# Mutating a nanobody against an Archaeoglobus Nmd3 N-terminal domain-containing protein

The target is an Nmd3 N-terminal domain-containing protein from Archaeoglobus.

Target sequence, possibly a single domain: MKANSVKHPAIIQLRGEVGDRVEEVLKIVEKTCSDFEVENDDGVNIYVSDVNEARKVISKIKRVARVSVKMSTKYAGLRRGRVRTLFVYCVRFGYDN

Starting nanobody, numbered sequentially along the chain: QVQLQESGGGLVQAGGSLRLSCAASGNISSLDFMGWYRQAPGKEREFVASITSYGSTKYADSVKGRFTISRDNAKNTVYLQMNSLKPEDTAVYYCAVGSIWSRSEPPEPSYWGQGTQVTVSS

Predicted starting complex, target first:
């Protein structure tokens, strides 16, 4: 059953040696996502309104940086007796020399 | 802890221009947005404009085309160039900083300046 009303069903977490690449990633997000929210709270979290757009961002990140990506899910609570799911993509940057 | 200091307010005739400045000090991150809100007497504070360190901007519909926000990241300073001013722009203008940026909605600031008065006479 499709969860409805999860405003940001996907989260992209930027972790590791992100450095100056954070601004490049946020430009990718600006061009790719119809709606998003960025939180800087001991790491960069990008909340995206469309899971397919989030996956596209990750694909574009892989073209410009060496990263590993781990996907996990979190429960977003219940709606009409159904569990809603958040998709969390942890994008970890490595050293690029 | 972030401290914000606005300047550049004043009295100007309709059709005129003003440039507001706000310098931020303290524990500000380059990823924080900076922006401006305003409050006219008897009205709720309203969003005017915001900008990220990477140049993404947002404007209230009422100021689009007349106001331009810009940012000097090295100085942690945000500017608001206000052109074609109208009496309706009369308000106290507040500088604001926050760590949560949203594309579709005005951001919710964490820190506020003390405000600077802008008065536009006809």
């Amino acid at each position: 059953m499709k969860a409805n009303s999860v405003k940001h069903p996907a989260i992209i977490q930027l972790r590791g040696e992100v450095g100056d690449r954070v601004e490049e990633v946020l430009k990718i997000v600006e061009k790719t996502c119809s709606d998003f929210e960025v939180e800087n709270d001991d790491g960069v979290n990008i909340y995206v309104s469309d899971v397919n757009e989030a996956r596209k961002v990750i694909s574009k990140i892989k073209r410009v940086a060496r990263v590993s990506v781990k996907m996990s899910t979190k429960y977003a609570g219940l709606r009409r007796g159904r569990v809603r799911t958040l998709f969390v993509y942890c994008v970890r940057f490595g050293y690029d020399n | 802890q972030v401290q914000l200091q606005e300047s550049g307010g004043g009295l100007v005739q309709a059709g005129g221009s003003l440039r507001l400045s706000c310098a931020a000090s303290g524990n500000i991150s380059s990823l924080d947005f900076m922006g401006w809100y305003r409050q006219a007497p008897g009205k709720e504070r309203e969003f005017v404009a915001s900008i990220t360190s990477y140049g993404s901007t947002k404007y209230a519909d009422s100021v689009k085309g007349r106001f331009t926000i810009s940012r000097d990241n090295a100085k942690n300073t945000v500017y608001l160039q206000m052109n074609s001013l109208k009496p309706e722009d009369t308000a106290v203008y507040y500088c604001a900083v926050g760590s949560i940026w949203s594309r579709s909605e005005p951001p919710e600031p964490s820190y506020w300046g003390q405000g600077t008065q802008v008065t536009v006479s006809s």

All structures and effects described here come from computation, not from experiment.

## Y54V

This mutation replaces a tyrosine in the binder's CDR2 with a small, branched valine. The starting design, which is the running best for now, has no reliable placement on the target, so we cannot say what Y54 touches. The variant underperforms it in silico. Its placement is also uncertain, leaving no contacts to explain the drop.

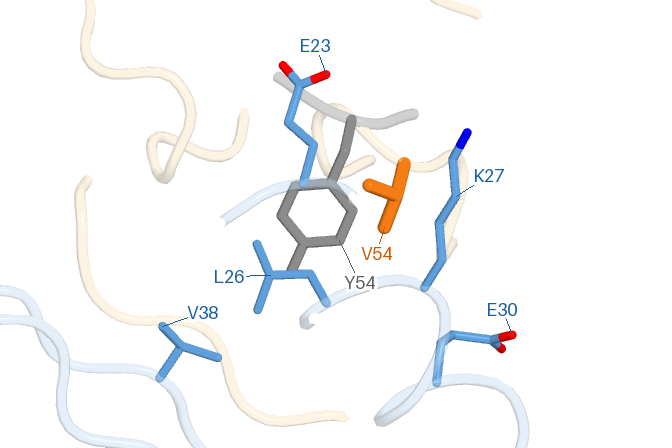
Y54V with target residues E23, L26, K27, E30 and V38; close-ups show the old side chain in gray, the new one in orange and the target's residues in blue. Dashes in these pictures mark polar contacts in a single prediction; the text goes by what most predictions agree on, which may be fewer bonds.

## Y54P

The same tyrosine, with no known partner, becomes proline. Computed binding goes down, and the model again fails to settle on a pose. Proline removes the aromatic ring and restricts the backbone, and either could be costly.

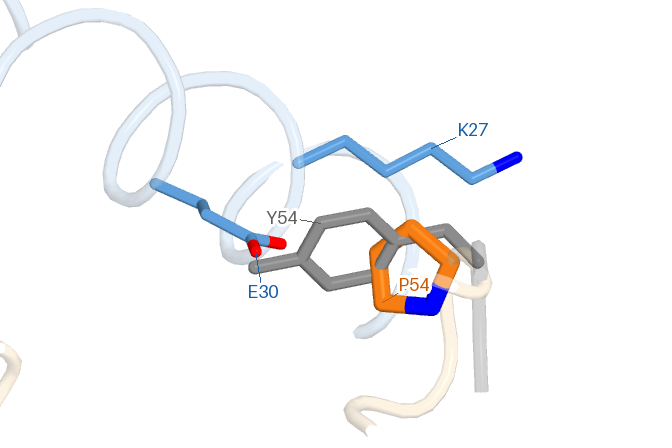
Y54P with target residues K27 and E30, the old binder overlaid on the new pose.

## W101V

In the binder's CDR3, a tryptophan whose contacts are undetermined gives way to valine. This variant ranks worse than the running best. It has no dependable pose, so we can only suspect that the lost nonpolar surface matters.

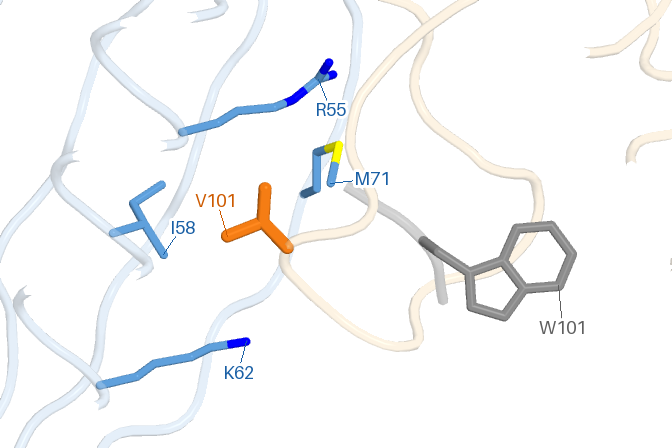
W101V with target residues R55, I58, K62 and M71, the old binder overlaid on the new pose.

## Y54A

Alanine cuts the binder's Y54, still without assigned contacts, down to a methyl group. The mutation is predicted to weaken binding, and the placement stays uncertain. Valine, proline and alanine all lack the ring, which may be their shared shortcoming.

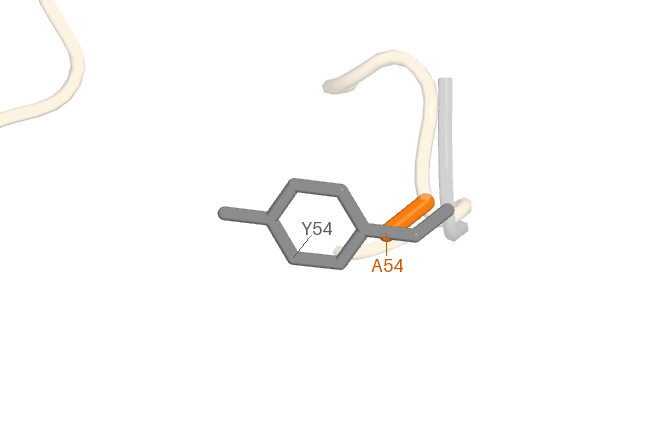
Y54A, the old binder overlaid on the new pose, with no target residue near enough to draw.

## S104P

Proline replaces a serine in the binder's CDR3 that has no established partner. The variant is expected to be a weaker binder. The loop loses a hydroxyl, a backbone NH and some flexibility, but without a trustworthy pose these effects cannot be separated.

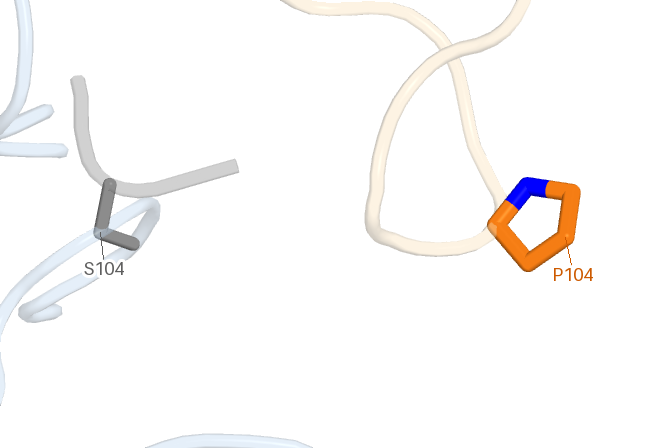
S104P, the old binder overlaid on the new pose, with no target residue near enough to draw.

## S102V

Another CDR3 serine of unknown role, the binder's S102, becomes valine, trading a hydroxyl for nonpolar bulk. Computed binding falls below that of the running best. The complex remains too uncertain to show why.

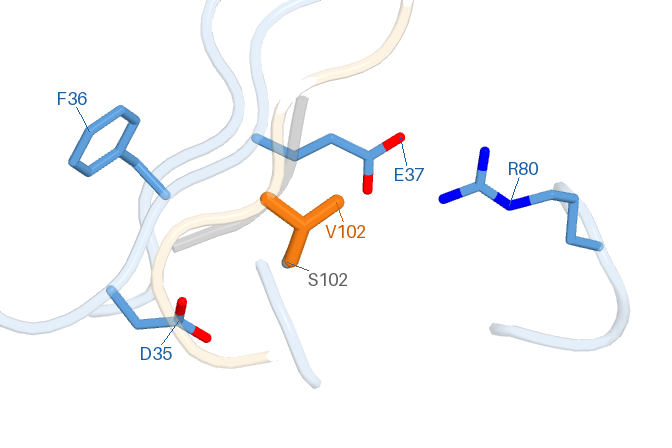
S102V with target residues D35, F36, E37 and R80.

## S53Y

This mutation puts a large tyrosine in place of the binder's S53, a CDR2 residue with no contacts we can trust. The result ranks worse. No convincing pose emerges, so crowding by the ring is only a guess.

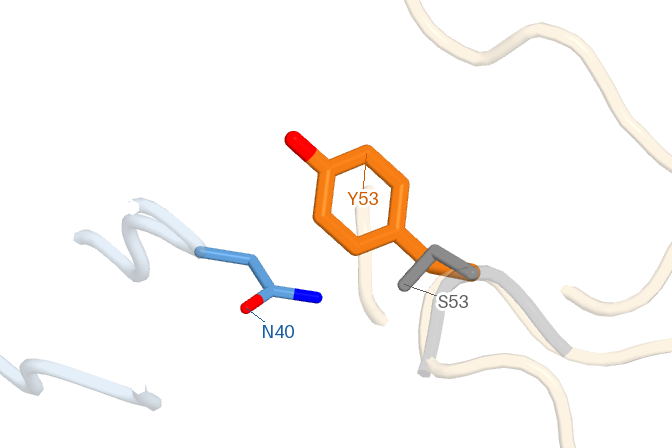
S53Y with target residue N40, the old binder overlaid on the new pose.

## R103Y

The binder's R103 is a long, positively charged CDR3 residue whose partners are unknown. With tyrosine in its place, the design underperforms in silico. Its position on the target stays unresolved and offers no explanation.

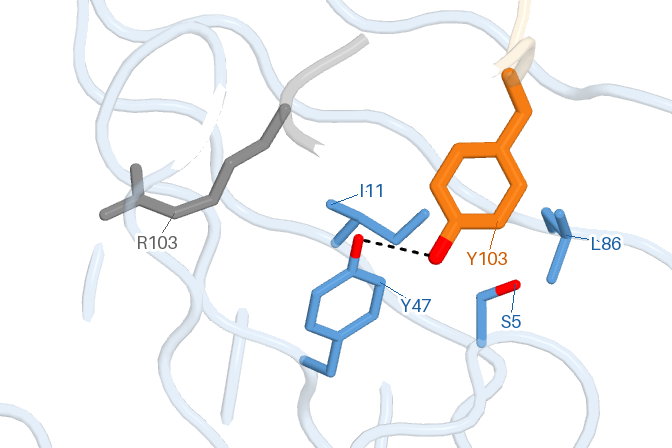
R103Y with target residues S5, I11, Y47 and L86, the old binder overlaid on the new pose.

## L31W

In the binder's CDR1, leucine 31, also without assigned contacts, grows into tryptophan. Weaker binding is predicted. There is still no reliable pose, but the result is a reminder that extra hydrophobic surface helps only if it has somewhere to fit.

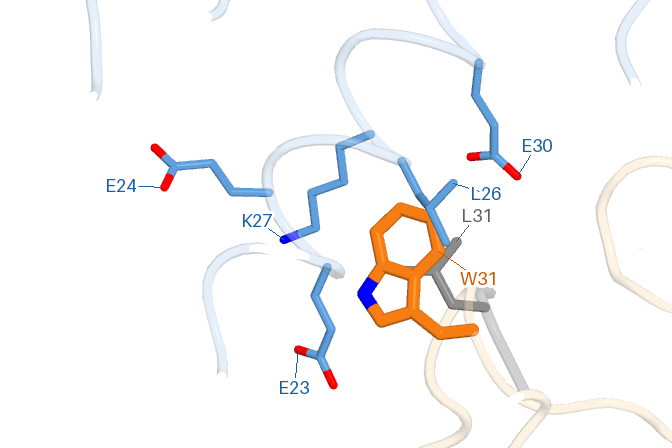
L31W with target residues E23, E24, L26, K27 and E30.

## R103W

Tryptophan now replaces the binder's R103, whose surroundings remain undefined. The variant ranks worse and is not placed with confidence. Taken with R103Y, this suggests that large aromatic side chains suit the position poorly.

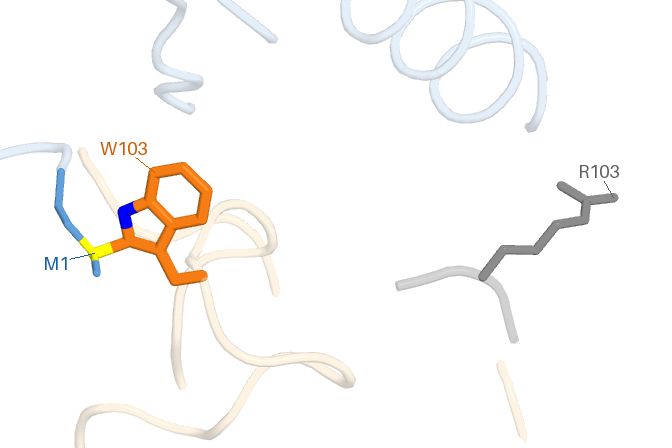
R103W with target residue M1, the old binder overlaid on the new pose.

## S104T

Threonine keeps the hydroxyl of the binder's S104, which has no known contact, and adds a methyl group. Computed binding goes down, with the pose still in doubt. Both threonine and proline narrow the backbone's options, so the loop may prefer serine's freedom.

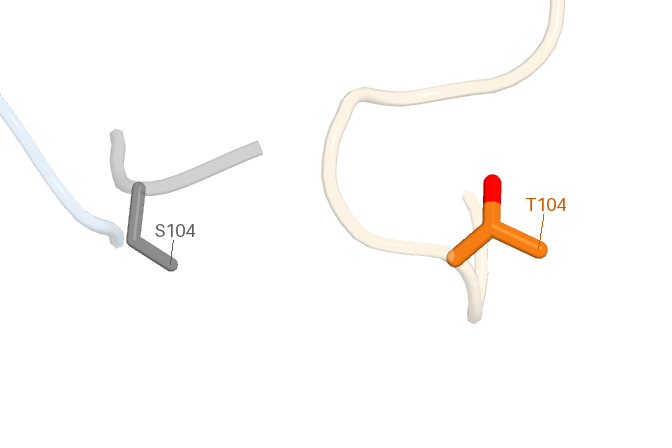
S104T, the old binder overlaid on the new pose, with no target residue near enough to draw.

## Y54F

Phenylalanine removes just the hydroxyl from the binder's Y54, whose partners are still unknown. The variant ranks about level with the starting design, which remains the running best. Neither has a reliable pose. Still, phenylalanine holds its ground where three nonaromatic residues do not, suggesting that the ring matters more than the hydroxyl in this background.

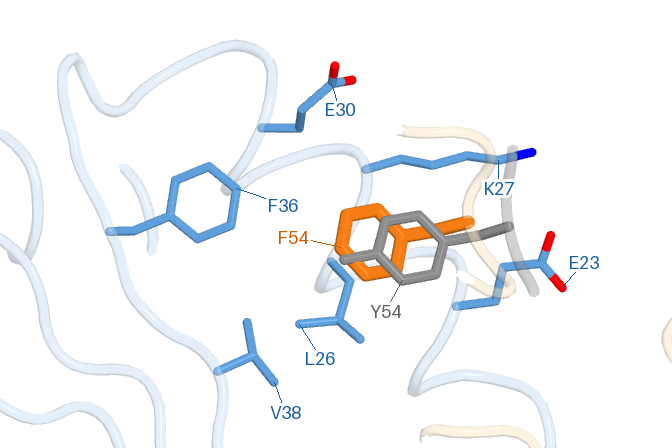
Y54F with target residues E23, L26, K27, E30, F36 and V38.

## R103N

The binder's R103, with no contacts defined, is exchanged for the shorter, neutral asparagine. This variant outperforms the starting design in silico and becomes the running best.

The model now places the binder with confidence. N103 hydrogen-bonds to the backbone of the target's S34 and F36 and rests against D35 and F36, where a loop leads into a strand. Its own backbone also forms a hydrogen bond with that of F36.

Asparagine's amide can both donate and accept hydrogen bonds close to the main chain, which suits an exposed stretch of backbone. Tyrosine and tryptophan also remove the positive charge yet rank worse, so the gain probably comes from the compact polar group.

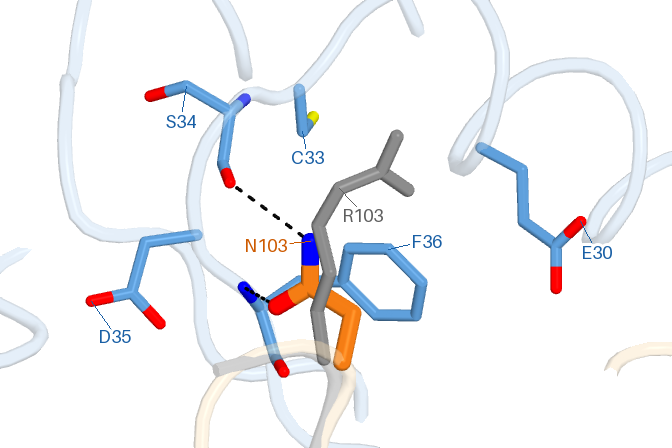
R103N with target residues E30, C33, S34, D35 and F36.

## E105L

In the running best, which now carries R103N, the binder's CDR3 residue E105 forms a salt bridge with the target's K7. Changing it to leucine is predicted to weaken binding sharply, and the pose becomes unreliable again. Leucine cannot pair with a lysine's charge, and it may also be unfavorable in this polar loop. The variant cannot tell us which matters more.

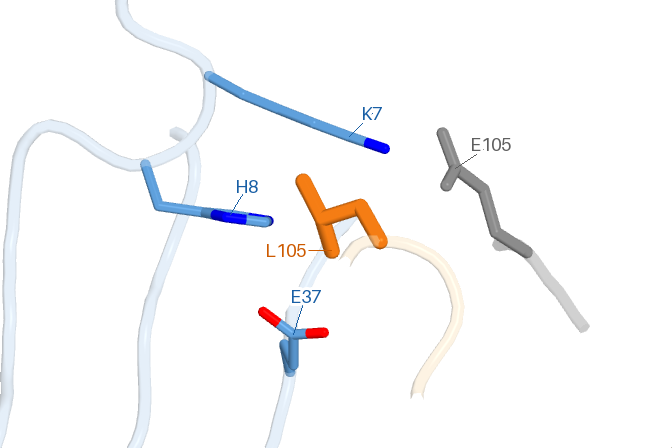
E105L overlaid on the earlier design's pose, with target residues K7, H8 and E37.

## I100L

The binder's I100, in CDR3, lies against the target's E37 and E39. Leucine has the same atoms but branches one carbon farther from the backbone. The variant ranks far worse and loses the well-defined pose. The contacts do not explain so large a drop, though the fit may be sensitive to side-chain shape.

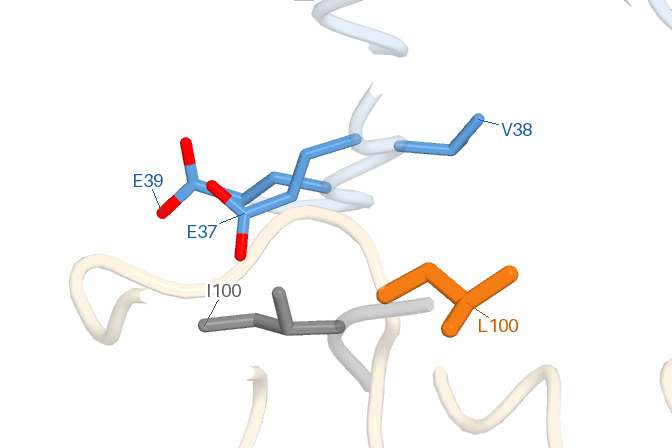
I100L overlaid on the earlier design's pose, with target residues E37, V38 and E39.

## I100H

Histidine now replaces the same isoleucine, against the target's E37 and E39. Computed binding goes up substantially, and R103N+I100H becomes the running best.

H100 keeps contact with both glutamates and adds a hydrogen bond to E37. Its ring can pack like a nonpolar side chain while offering an NH to an acidic neighbor. Neither isoleucine nor leucine can do that, which is a likely reason for the gain.

The interface also shifts elsewhere. The binder's Y54 gains contact with the target's K27, and its W101 with the target's V38. Meanwhile, the binder's S104 loses a hydrogen bond to the target's D35, and the salt bridge from E105 to K7 disappears. That bridge therefore seems dispensable in this arrangement, despite the E105L result.

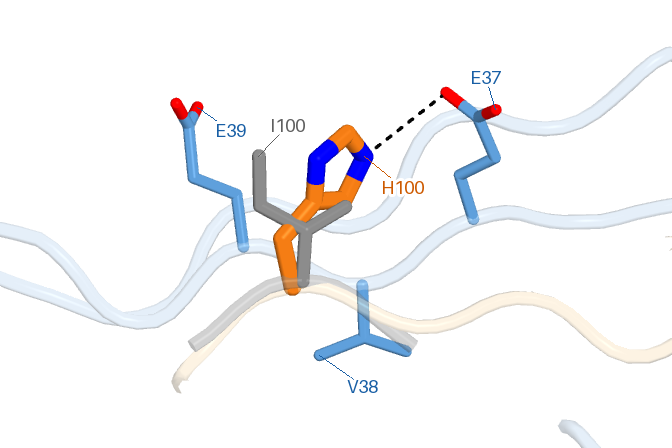
I100H with target residues E37, V38 and E39.

## S99T

The binder's S99, in CDR3, sits against the target's N40, and their backbones share a hydrogen bond. With threonine here, the design is expected to be a much weaker binder than the running best.

The backbone bond survives, but the close packing on N40 does not. The binder's H100 also loses contact with the target's E39, and its S53 loses a hydrogen bond to the target's E23. The extra methyl group probably has little room where the chains run so close, and may nudge the loop out of position.

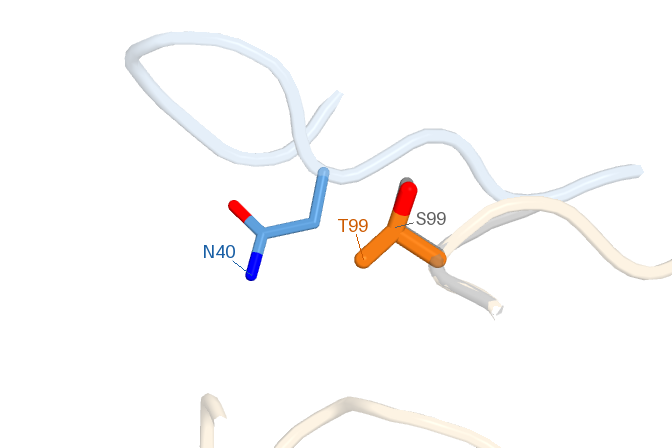
S99T with target residue N40.

## S56N

The binder's S56, in CDR2, hydrogen-bonds to E30 on a target helix. Asparagine is also polar but reaches farther. The variant underperforms by a wide margin in silico and can no longer be placed reliably. Serine's short hydroxyl may meet E30 at a distance and angle that the amide cannot reproduce.

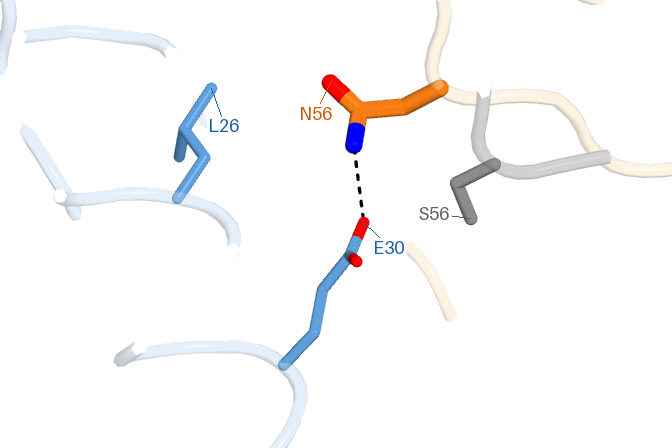
S56N with target residues L26 and E30.

## D32N

The binder's D32, in CDR1, makes no lasting contact with the target. Asparagine keeps its approximate shape and removes its negative charge. The mutation is predicted to strengthen binding, and it joins the running best.

N32 has no consistent target contact either, but its neighbor L31 shifts. That leucine leaves the target's V22, packs against L26 and V44, and gains a hydrogen bond from its backbone to the target's N40. The binder's S53 loses its bond to the target's E23, which suggests that this bond was not the main issue with S99T.

The benefit appears to be indirect. Removing a negative charge may ease repulsion from this acidic face of the target, or let CDR1 settle into a better fit.

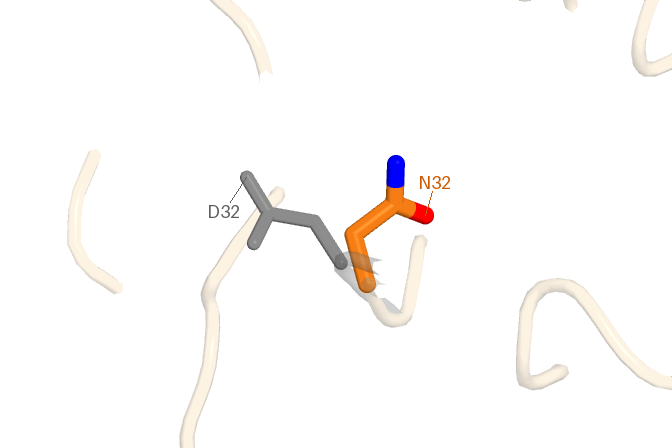
D32N, with no target residue near enough to draw.

## The final design

The best design overall is D32N+I100H+R103N. It ranks far better than the starting nanobody and has a confidently predicted interface.

Final sequence: QVQLQESGGGLVQAGGSLRLSCAASGNISSLNFMGWYRQAPGKEREFVASITSYGSTKYADSVKGRFTISRDNAKNTVYLQMNSLKPEDTAVYYCAVGSHWSNSEPPEPSYWGQGTQVTVSS

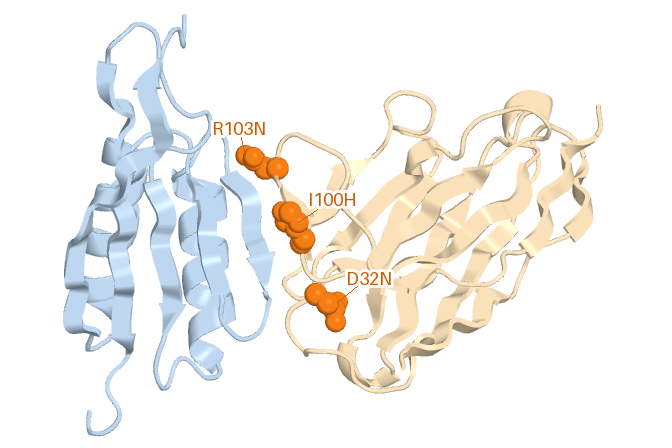
The final complex, with the target in pale blue, the binder in pale orange and the side chains that differ from the start as orange spheres.

## What this target wants from a binder

The predictions favor a CDR3 that runs along the target's strand from F36 to N40. The binder's S99, W101 and N103 form backbone-to-backbone hydrogen bonds with the target's N40, V38 and F36, respectively. Along this stretch, the favored side chains are a small serine at 99, a histidine at 100 that bonds to the target's E37, a tryptophan at 101 against V38, a serine at 102 beside E37, and a compact amide at 103 that reaches the backbone of S34 and F36.

The other loops cover the adjoining surface. In CDR2, the predictions favor an aromatic ring at 54, where tyrosine lies on the target's E23, L26 and E30, and a serine at 56. Both hydrogen-bond to E30. In CDR1, L31 meets the target's hydrophobic L26 and V44, S29 bonds to the target's N40, and neutral asparagine is preferred to aspartate at 32.

The computed results argue against large aromatics at binder positions 31, 53 and 103, against giving up the rings at 54 and 101, and against valine at 102 or proline and threonine at 104. Those mutations all precede a reliable pose, so their structural lessons are tentative. The sharpest predicted losses come from E105L and from the seemingly conservative I100L, S99T and S56N. Negative charge near this acidic site also deserves caution: the binder's E108 remains close to the target's E37, although no variant tests whether changing it helps.